The surface this antibody Fv covered on its target, a DUF3558 domain-containing protein from Amycolatopsis, ran from the start of the chain across several strands to a helical face. Every structure and binding outcome here was computed, and none was measured.

Target: MWRPTKSDNGCASQKHGFGSVSIYLVPEAGIDQLSPGQGSKIPTRVGSREAVEIPGDAGKQACTVAIAVTKGSRMTASTSLNKGTNEEACALSREIATAAEPELPRGN

Starting design: VH: EVQLLESGGGLVQPGGSLRLSCAASGFTSFSLQSTWVRQAPGKGLEWVSSILGFLGSTYYADSVKGRFTISRDNSKNTLYLQMNSLRAEDTAVYYCAKAVIVPKDMFVRTLWGRGTLVTVSS VL: DIQMTQSPSSLSASVGDRVTITCRASQSIDDYLNWYQQKPGKAPKLLIYAASNLDSGVPSRFSGSGSGTDFTLTISSLQPEDFATYYCQQEYDDPWTFGQGTKLEIK

Backbone model:
């Protein structure tokens, strides 16, 4: 079973022997301000929203997908795997981001 | 308030087959891991099988390997357990349990269904 | 597989008593230990996760402690609704394994 850790703006969850996932709302910084870490930002979309994907942002077997909520705010979905590939981590981060997108505030 | 509901239990003869289903409803959620756990009458809880995340890796208890198959249909948000070559010792209440991401709450939760009874008897 | 051994197998107690149930793992599982409560005809209900964290809505009279191989569930002042069977479960590795259960009965 996955062990959760909750904070004010999101949650992470860890499964021993598999890895971890997280979802966080970042109200003070948009996707333009997101550091690519060890990876590179790849422009993409989640639903109708502007997003970036960062394979390998935390090294091997990692990926972040971030959705622009407003110009100055974002949601991040991140995955780190104990075994596997950046592509597998990106697939999971993308699924999480896609599931979260309908719940995000609508900008105007 | 995601709710899990198992179905497909019943009375079956040894050597027979059943397919259990576990449907989730309520609000949008994403399942990180889905699990079947069983409880024989008057006995404790026994893990049966899990299917893990997007990758779909499957794991089985030794007692059911080769006879049971866990699967899922993400489009219907439904978990399945195909049970073949059933034996008397498979008689139990079968529970589904899921680790889900609930985006509305920004939280990961573990949910349990109410259980479905499988009876394997001549 | 990681074996989980609960003690005692059954326990008689009165309302208001302090109750302690123990669980031992056959190898270190760090803090990957859950406690469940189950009443007859009902699904298991999660009480404690990661050895010591109360699940949402669980009364504060329940507490968990331990790490490594030895774990404890404590009910500080037993209430009528607490008479049930309690299970520990490790989620350090697959397969999950459960303790054999502790039946808590009214004295």
């Amino acid at each position: 079973m996955w062990r959760p850790t909750k904070s004010d703006n999101g949650c992470a969850s860890q499964k021993h022997g598999f890895g971890s996932v997280s979802i966080y709302l970042v109200p003070e910084a948009g996707i333009d301000q997101l550091s690519p870490g060890q990876g590179s930002k790849i422009p993409t979309r989640v639903g109708s929203r502007e997003a970036v994907e960062i394979p390998g942002d935390a090294g091997k077997q990692a990926c972040t997908v971030a959705i622009a909520v407003t110009k100055g705010s974002r949601m991040t979905a991140s995955t780190s795997l104990n075994k596997g590939t950046n592509e597998e981590a990106c697939a999971l981060s993308r699924e999480i981001a896609t599931a979260a997108e309908p719940e995000l505030p609508r900008g105007n | 308030e995601v709710q899990l509901l198992e179905s497909g239990g019943g009375l079956v003869q040894p050597g027979g087959s059943l397919r259990l289903s576990c449907a989730a409803s309520g609000f949008t959620s994403f399942s990180l891991q889905s699990t079947w756990v069983r409880q024989a009458p008057g006995k404790g809880l026994e893990w049966v099988s899990s299917i893990l995340g997007f990758l779909g890796s499957t794991y089985y208890a030794d007692s059911v390997k080769g006879r049971f198959t866990i699967s899922r249909d993400n489009s219907k948000n439904t978990l399945y357990l195909q049970m073949n070559s059933l034996r008397a010792e498979d008689t139990a209440v079968y529970y589904c349990a899921k680790a889900v991401i609930v985006p509305k709450d920004m939280f990961v939760r573990t949910l349990w269904g109410r259980g479905t009874l499988v009876t394997v008897s001549s | 597989d990681i074996q989980m051994t609960q003690s005692p197998s059954s326990l008689s107690a009165s309302v208001g008593d302090r109750v302690t149930i123990t669980c031992r793992a056959s190898q270190s599982i760090d803090d990957y230990l859950n406690w469940y409560q189950q009443k007859p005809g009902k699904a298991p209900k999660l009480l404690i996760y990661a050895a010591s964290n109360l699940d949402s809505g669980v009364p504060s009279r329940f507490s968990g402690s331990g790490s490594g191989t030895d774990f404890t569930l404590t009910i500080s002042s037993l209430q009528p609704e607490d008479f049930a069977t309690y299970y520990c479960q490790q989620e350090y590795d697959d397969p999950w394994t459960f303790g054999q259960g502790t039946k808590l009965e009214i004295k």

Numbering is sequential along each chain. The starting design, which had no reliable modelled pose, was the first working design, and only a mutant that outperformed the working design replaced it.

## Heavy F30L + A97L

Neither heavy F30 in CDR-H1 nor heavy A97 at the base of CDR-H3 had contacts that could be trusted. The pair was predicted to reduce affinity. The pose stayed uncertain, leaving no structural explanation.

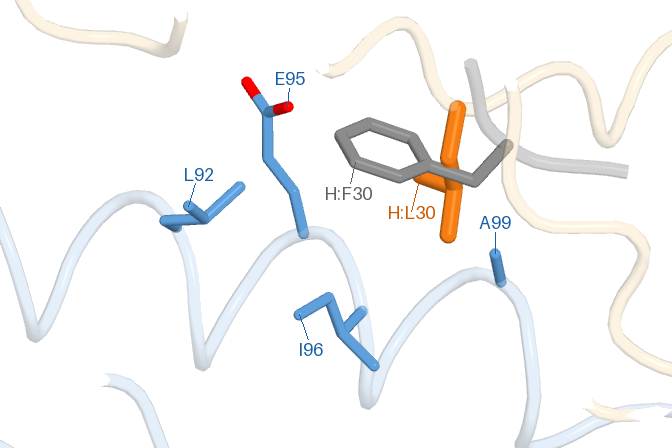
Heavy F30L near target L92, E95, I96 and A99, with the old side chain gray, the new one orange and target residues blue. Each close-up shows one of several predicted models, with close polar atoms joined by dashes; the text follows the consensus of the predictions, so the two can differ.

## Heavy D105R

This mutation reversed a CDR-H3 charge whose contacts were likewise unknown. The mutant was predicted to engage the target better and became the working design. A credible pose emerged, with heavy R105 hydrogen-bonding to target K6 through its backbone, which does not explain why arginine helped.

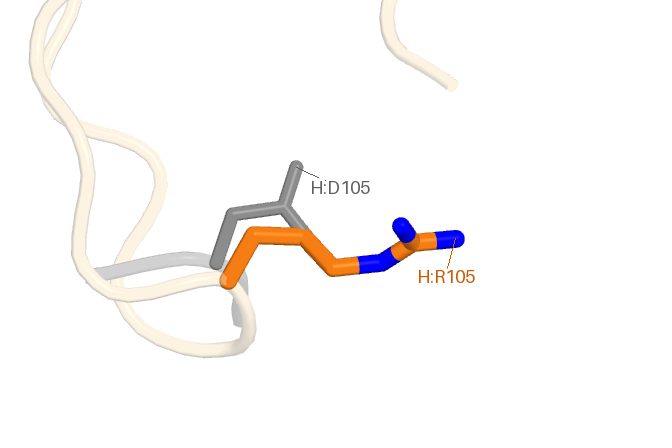
Heavy D105R, with no target residue close enough to draw.

## Heavy F54I

In CDR-H2, heavy F54 only grazed target A91, L92 and E95. The computed effect on binding was unfavorable. The pose became uncertain, perhaps because a flat ring suited this spot better than a branched side chain.

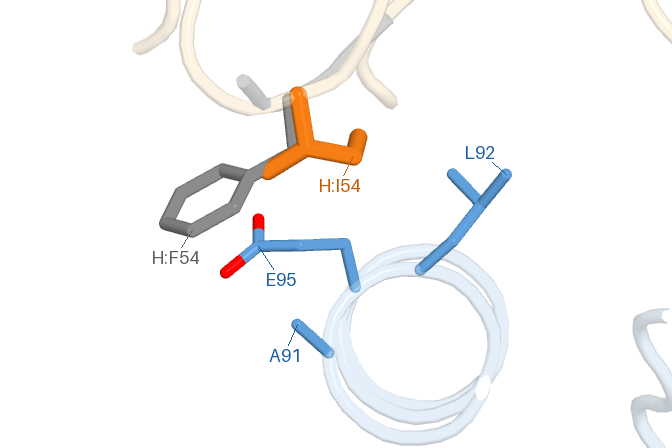
Heavy F54I with target A91, L92 and E95.

## Heavy F30M + M106A

Heavy F30 lay against target L92, E95, I96 and A99, and heavy M106 against target G10, I23 and L25. Predicted affinity fell below the working design's. No dependable pose remained, and either mutation could have weakened hydrophobic packing.

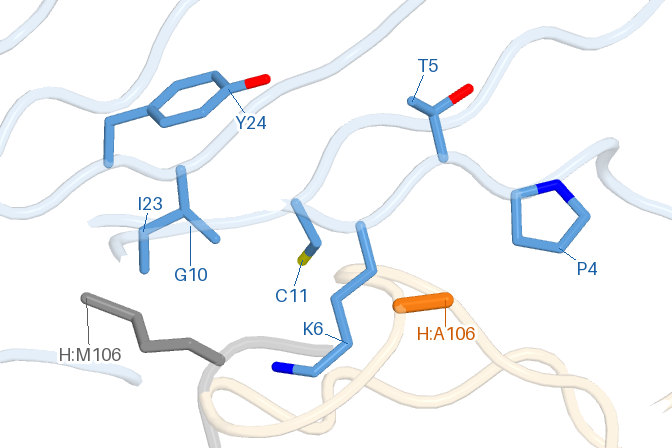
Heavy M106A with target residues including G10, I23 and Y24.

## Heavy F54V + M106L, light E91T

Heavy F54 skimmed the helix, heavy M106 rested on the strands, and light E91 touched target M1 and hydrogen-bonded to its backbone. The mutant was expected to grip far more loosely. Its placement was unresolved, and no one mutation could be blamed.

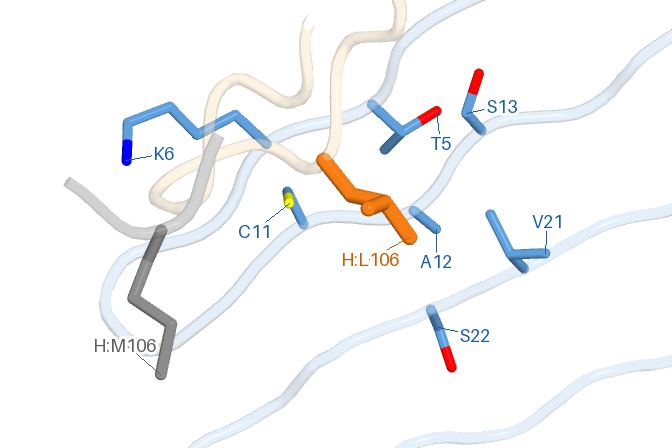
Heavy M106L with target residues including C11, A12, S13 and V21.

## Heavy T35Y

Heavy T35, in CDR-H1, made no consistent contact with the target. The tyrosine form performed far worse in the predictions and lost its defined pose. This position usually faces into the antibody, so a large ring may have disturbed the loops around it.

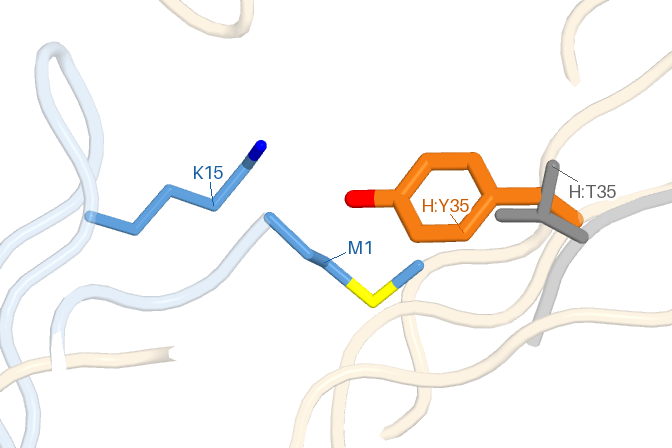
Heavy T35Y with target M1 and K15.

## Heavy T35V + I101V, light Y92R

Heavy T35 lay clear of the target, heavy I101 touched target I96, and light Y92 packed against and hydrogen-bonded to target H16. The trio was predicted to reduce affinity sharply. No reliable pose survived; reduced packing at target I96 or H16 could have contributed.

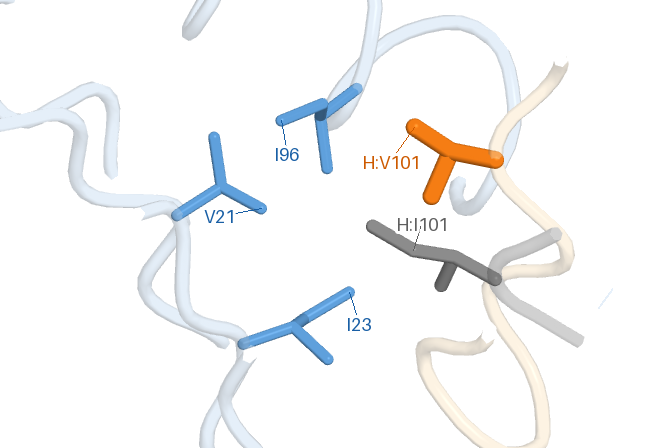
Heavy I101V with target V21, I23 and I96.

## Heavy Q33E, light Y32W

Heavy Q33 hydrogen-bonded to target W2 and K15, while light Y32 leaned on target R3 and H16. Modelled engagement improved, and both mutations were kept.

Heavy E33 formed a salt bridge with target K15 and a hydrogen bond to the target M1 backbone. Light W32 spread across target R3, Q14, K15 and H16. Charge pairing, the broader ring or both probably outweighed a few contacts lost elsewhere.

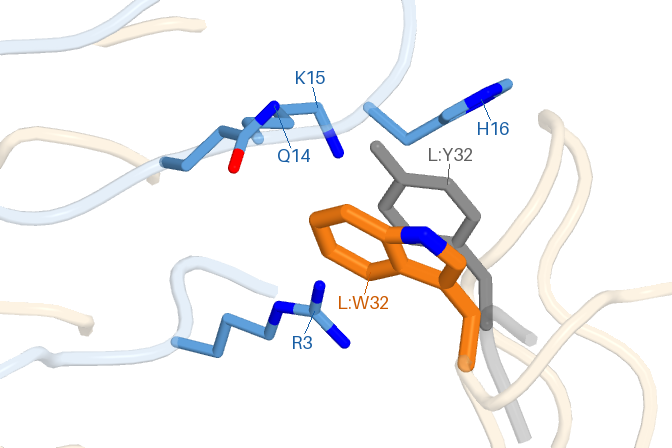
Light Y32W with target R3, Q14, K15 and H16.

## Heavy P103F

Heavy P103, in CDR-H3, rested against target E103. The predicted effect on binding was unfavorable. Phenylalanine also reached target A99, but the pose shifted: CDR-H1 gained contacts with the helix, while heavy L52, F54 and A99 lost theirs with target K15, E95 and W2, respectively. That trade may have been the cost.

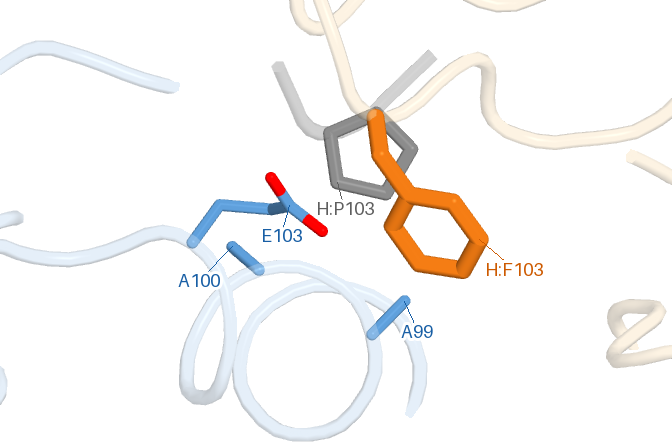
Heavy P103F with target A99, A100 and E103.

## Heavy L52V

Heavy L52, in CDR-H2, nestled against target K15 and F18. Computed affinity dropped below the working design's. The pose became doubtful, possibly because the shorter valine could not reach both residues.

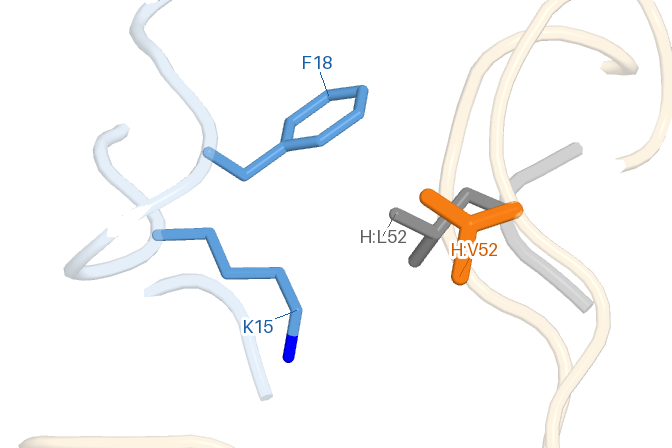
Heavy L52V with target K15 and F18.

## Heavy V108T

Heavy V108, in CDR-H3, touched target S13. The mutant was expected to grip far more tightly and became the working design. Threonine contacted both target C11 and S13, and heavy E33 gained a hydrogen bond to target W2. A hydroxyl on a side chain of similar size plausibly suited the strand's polar backbone.

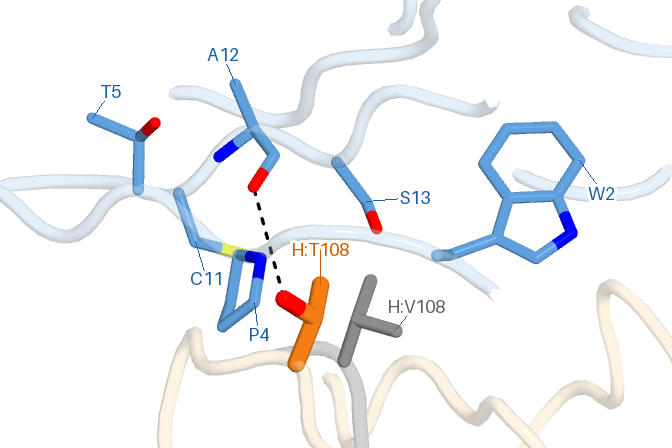
Heavy V108T with target residues including C11, A12 and S13.

## Heavy P103F, light E91T + W96Y

Heavy P103 now touched target A100 and E103, while light E91 and W96, in CDR-L3, both lay against target M1. This form performed better in the predictions, and all three mutations were carried forward.

Heavy F103 covered target I23, I96, A99, A100 and E103. Light T91 and Y96 each hydrogen-bonded to the target M1 backbone, and light Y96 also to target K15. Heavy P103F had been unfavorable alone, so these partners or the newly installed heavy T108 may have let the ring fit, or the light mutations may have supplied the gain.

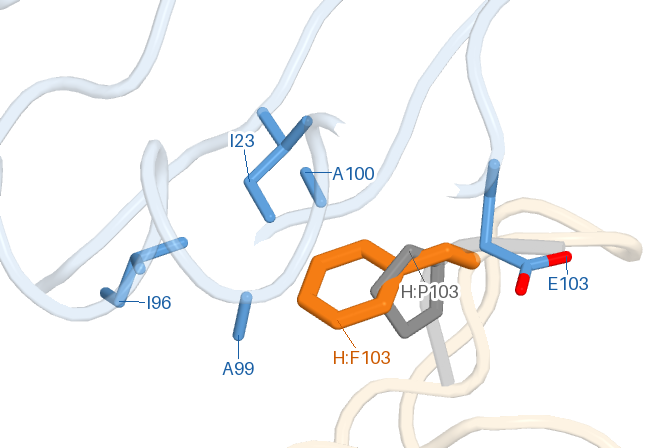
Heavy P103F with target I23, I96, A99, A100 and E103.

## Heavy L52R + T108G

Heavy L52 sat against target K15 and F18. Heavy T108 touched target C11 and S13 and by now hydrogen-bonded to the target A12 backbone. The pair was predicted to be strongly affinity-reducing, and no trustworthy pose remained. Arginine may have repelled target K15, while glycine offered neither packing nor a hydroxyl.

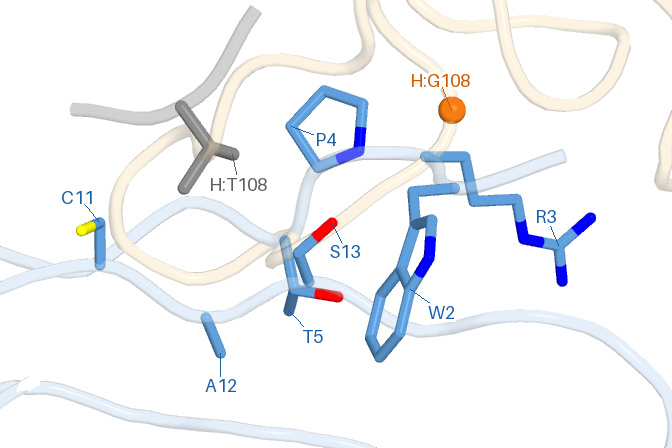
Heavy T108G with target residues including C11, A12 and S13.

## Light W32L + Y49I + Y96M

Light W32 covered target R3 and Q14 through H16, framework residue light Y49 touched target P4, and light Y96 hydrogen-bonded to target M1 and K15. Modelled engagement was far worse, with no settled pose. Removing three aromatic side chains probably sacrificed both packing and hydrogen bonds.

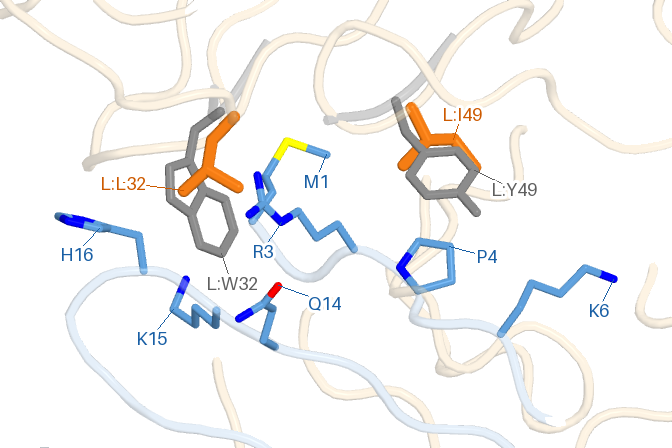
Light W32L + Y49I with target residues including R3, P4, Q14, K15 and H16.

## Light D31I

Light D31, in CDR-L1, held target R3 through a salt bridge and a backbone hydrogen bond. The computed effect on binding was very unfavorable. Isoleucine merely brushed the arginine, and heavy L55 lost contact with target F18. The missing charge pair was the likeliest cause.

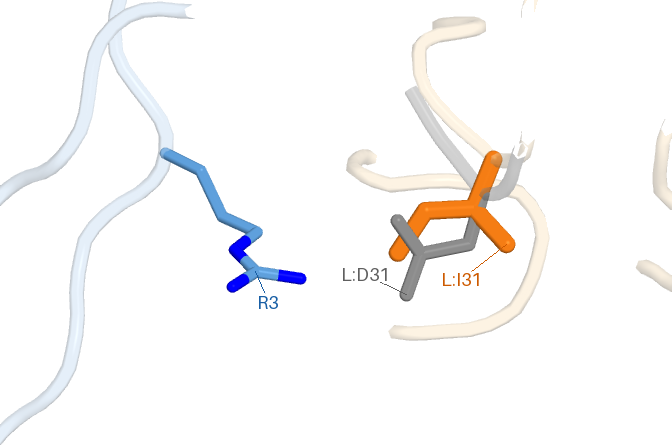
Light D31I with target R3.

## Light W32K

Light W32 lay across target R3, Q14, K15 and H16. Predicted affinity sank far below the working design's, and the pose became unreliable. Lysine removed the ring and presumably put a positive charge beside an already basic patch.

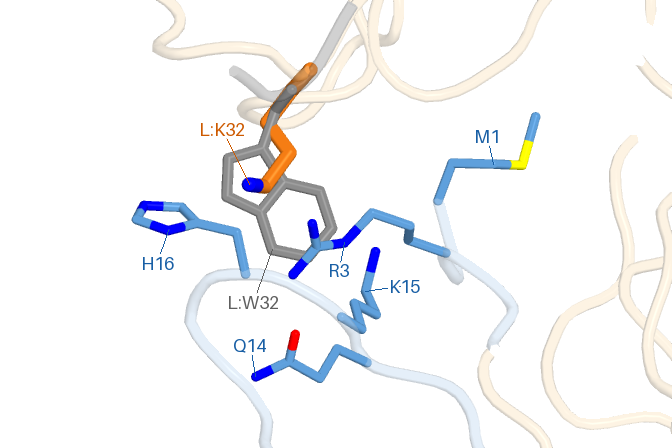
Light W32K with target residues including R3, Q14, K15 and H16.

## Heavy G53R + F54H

Heavy G53 scarcely reached target E95, and heavy F54 now packed against target F18 and L92. The mutant was expected to grip more tightly, and both mutations were kept.

Heavy R53 formed a salt bridge with target E95. Heavy H54 retained a flat ring and added contacts with target L81 and E88, while heavy L55 moved from target F18 to E88. Either mutation could have driven the gain.

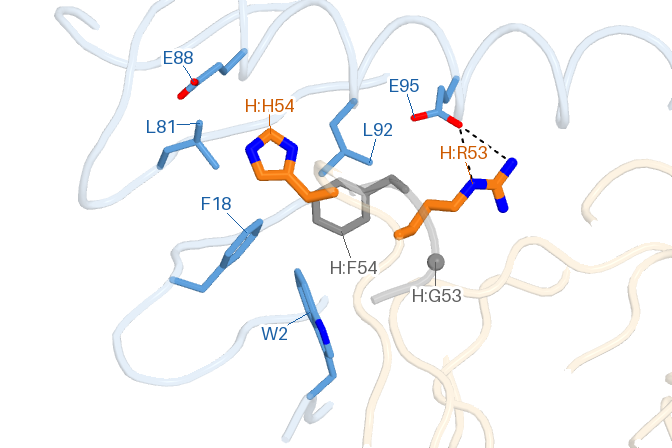
Heavy G53R + F54H with target residues including F18, L81, E88, L92 and E95.

## What the predictions favored

That last mutant was the best overall, with a confidently modelled interface and far better predicted binding than the start. It carried heavy Q33E + G53R + F54H + P103F + D105R + V108T and light Y32W + E91T + W96Y.

Final design: VH: EVQLLESGGGLVQPGGSLRLSCAASGFTSFSLESTWVRQAPGKGLEWVSSILRHLGSTYYADSVKGRFTISRDNSKNTLYLQMNSLRAEDTAVYYCAKAVIVFKRMFTRTLWGRGTLVTVSS VL: DIQMTQSPSSLSASVGDRVTITCRASQSIDDWLNWYQQKPGKAPKLLIYAASNLDSGVPSRFSGSGSGTDFTLTISSLQPEDFATYYCQQTYDDPYTFGQGTKLEIK

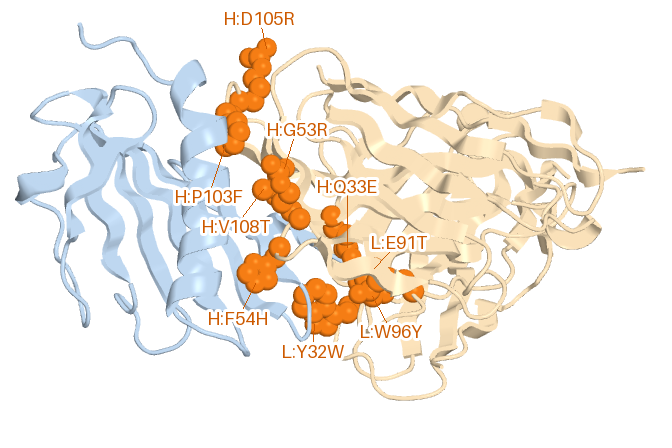
The final complex, with the target pale blue, the binder pale orange and side chains that differ from the start as orange spheres.

The predictions favored opposite charges at three sites: light D31 for target R3, heavy E33 for target K15 and heavy R53 for target E95. They favored rings at heavy 30 and 54 along the helix and a broad tryptophan at light 32, with phenylalanine at heavy 103 only in combination. Polar backbone suited hydroxyls, with heavy T108 at target A12 and light Y96 at target M1. Heavy L52, I101 and M106 supplied hydrophobic packing, and arginine beat aspartate at heavy 105 for unclear reasons.

The single mutations to avoid, by these predictions, were a bulky ring at heavy 35, a shorter side chain at heavy 52, a branched one at heavy 54, loss of the acid at light 31 and a positive charge at light 32.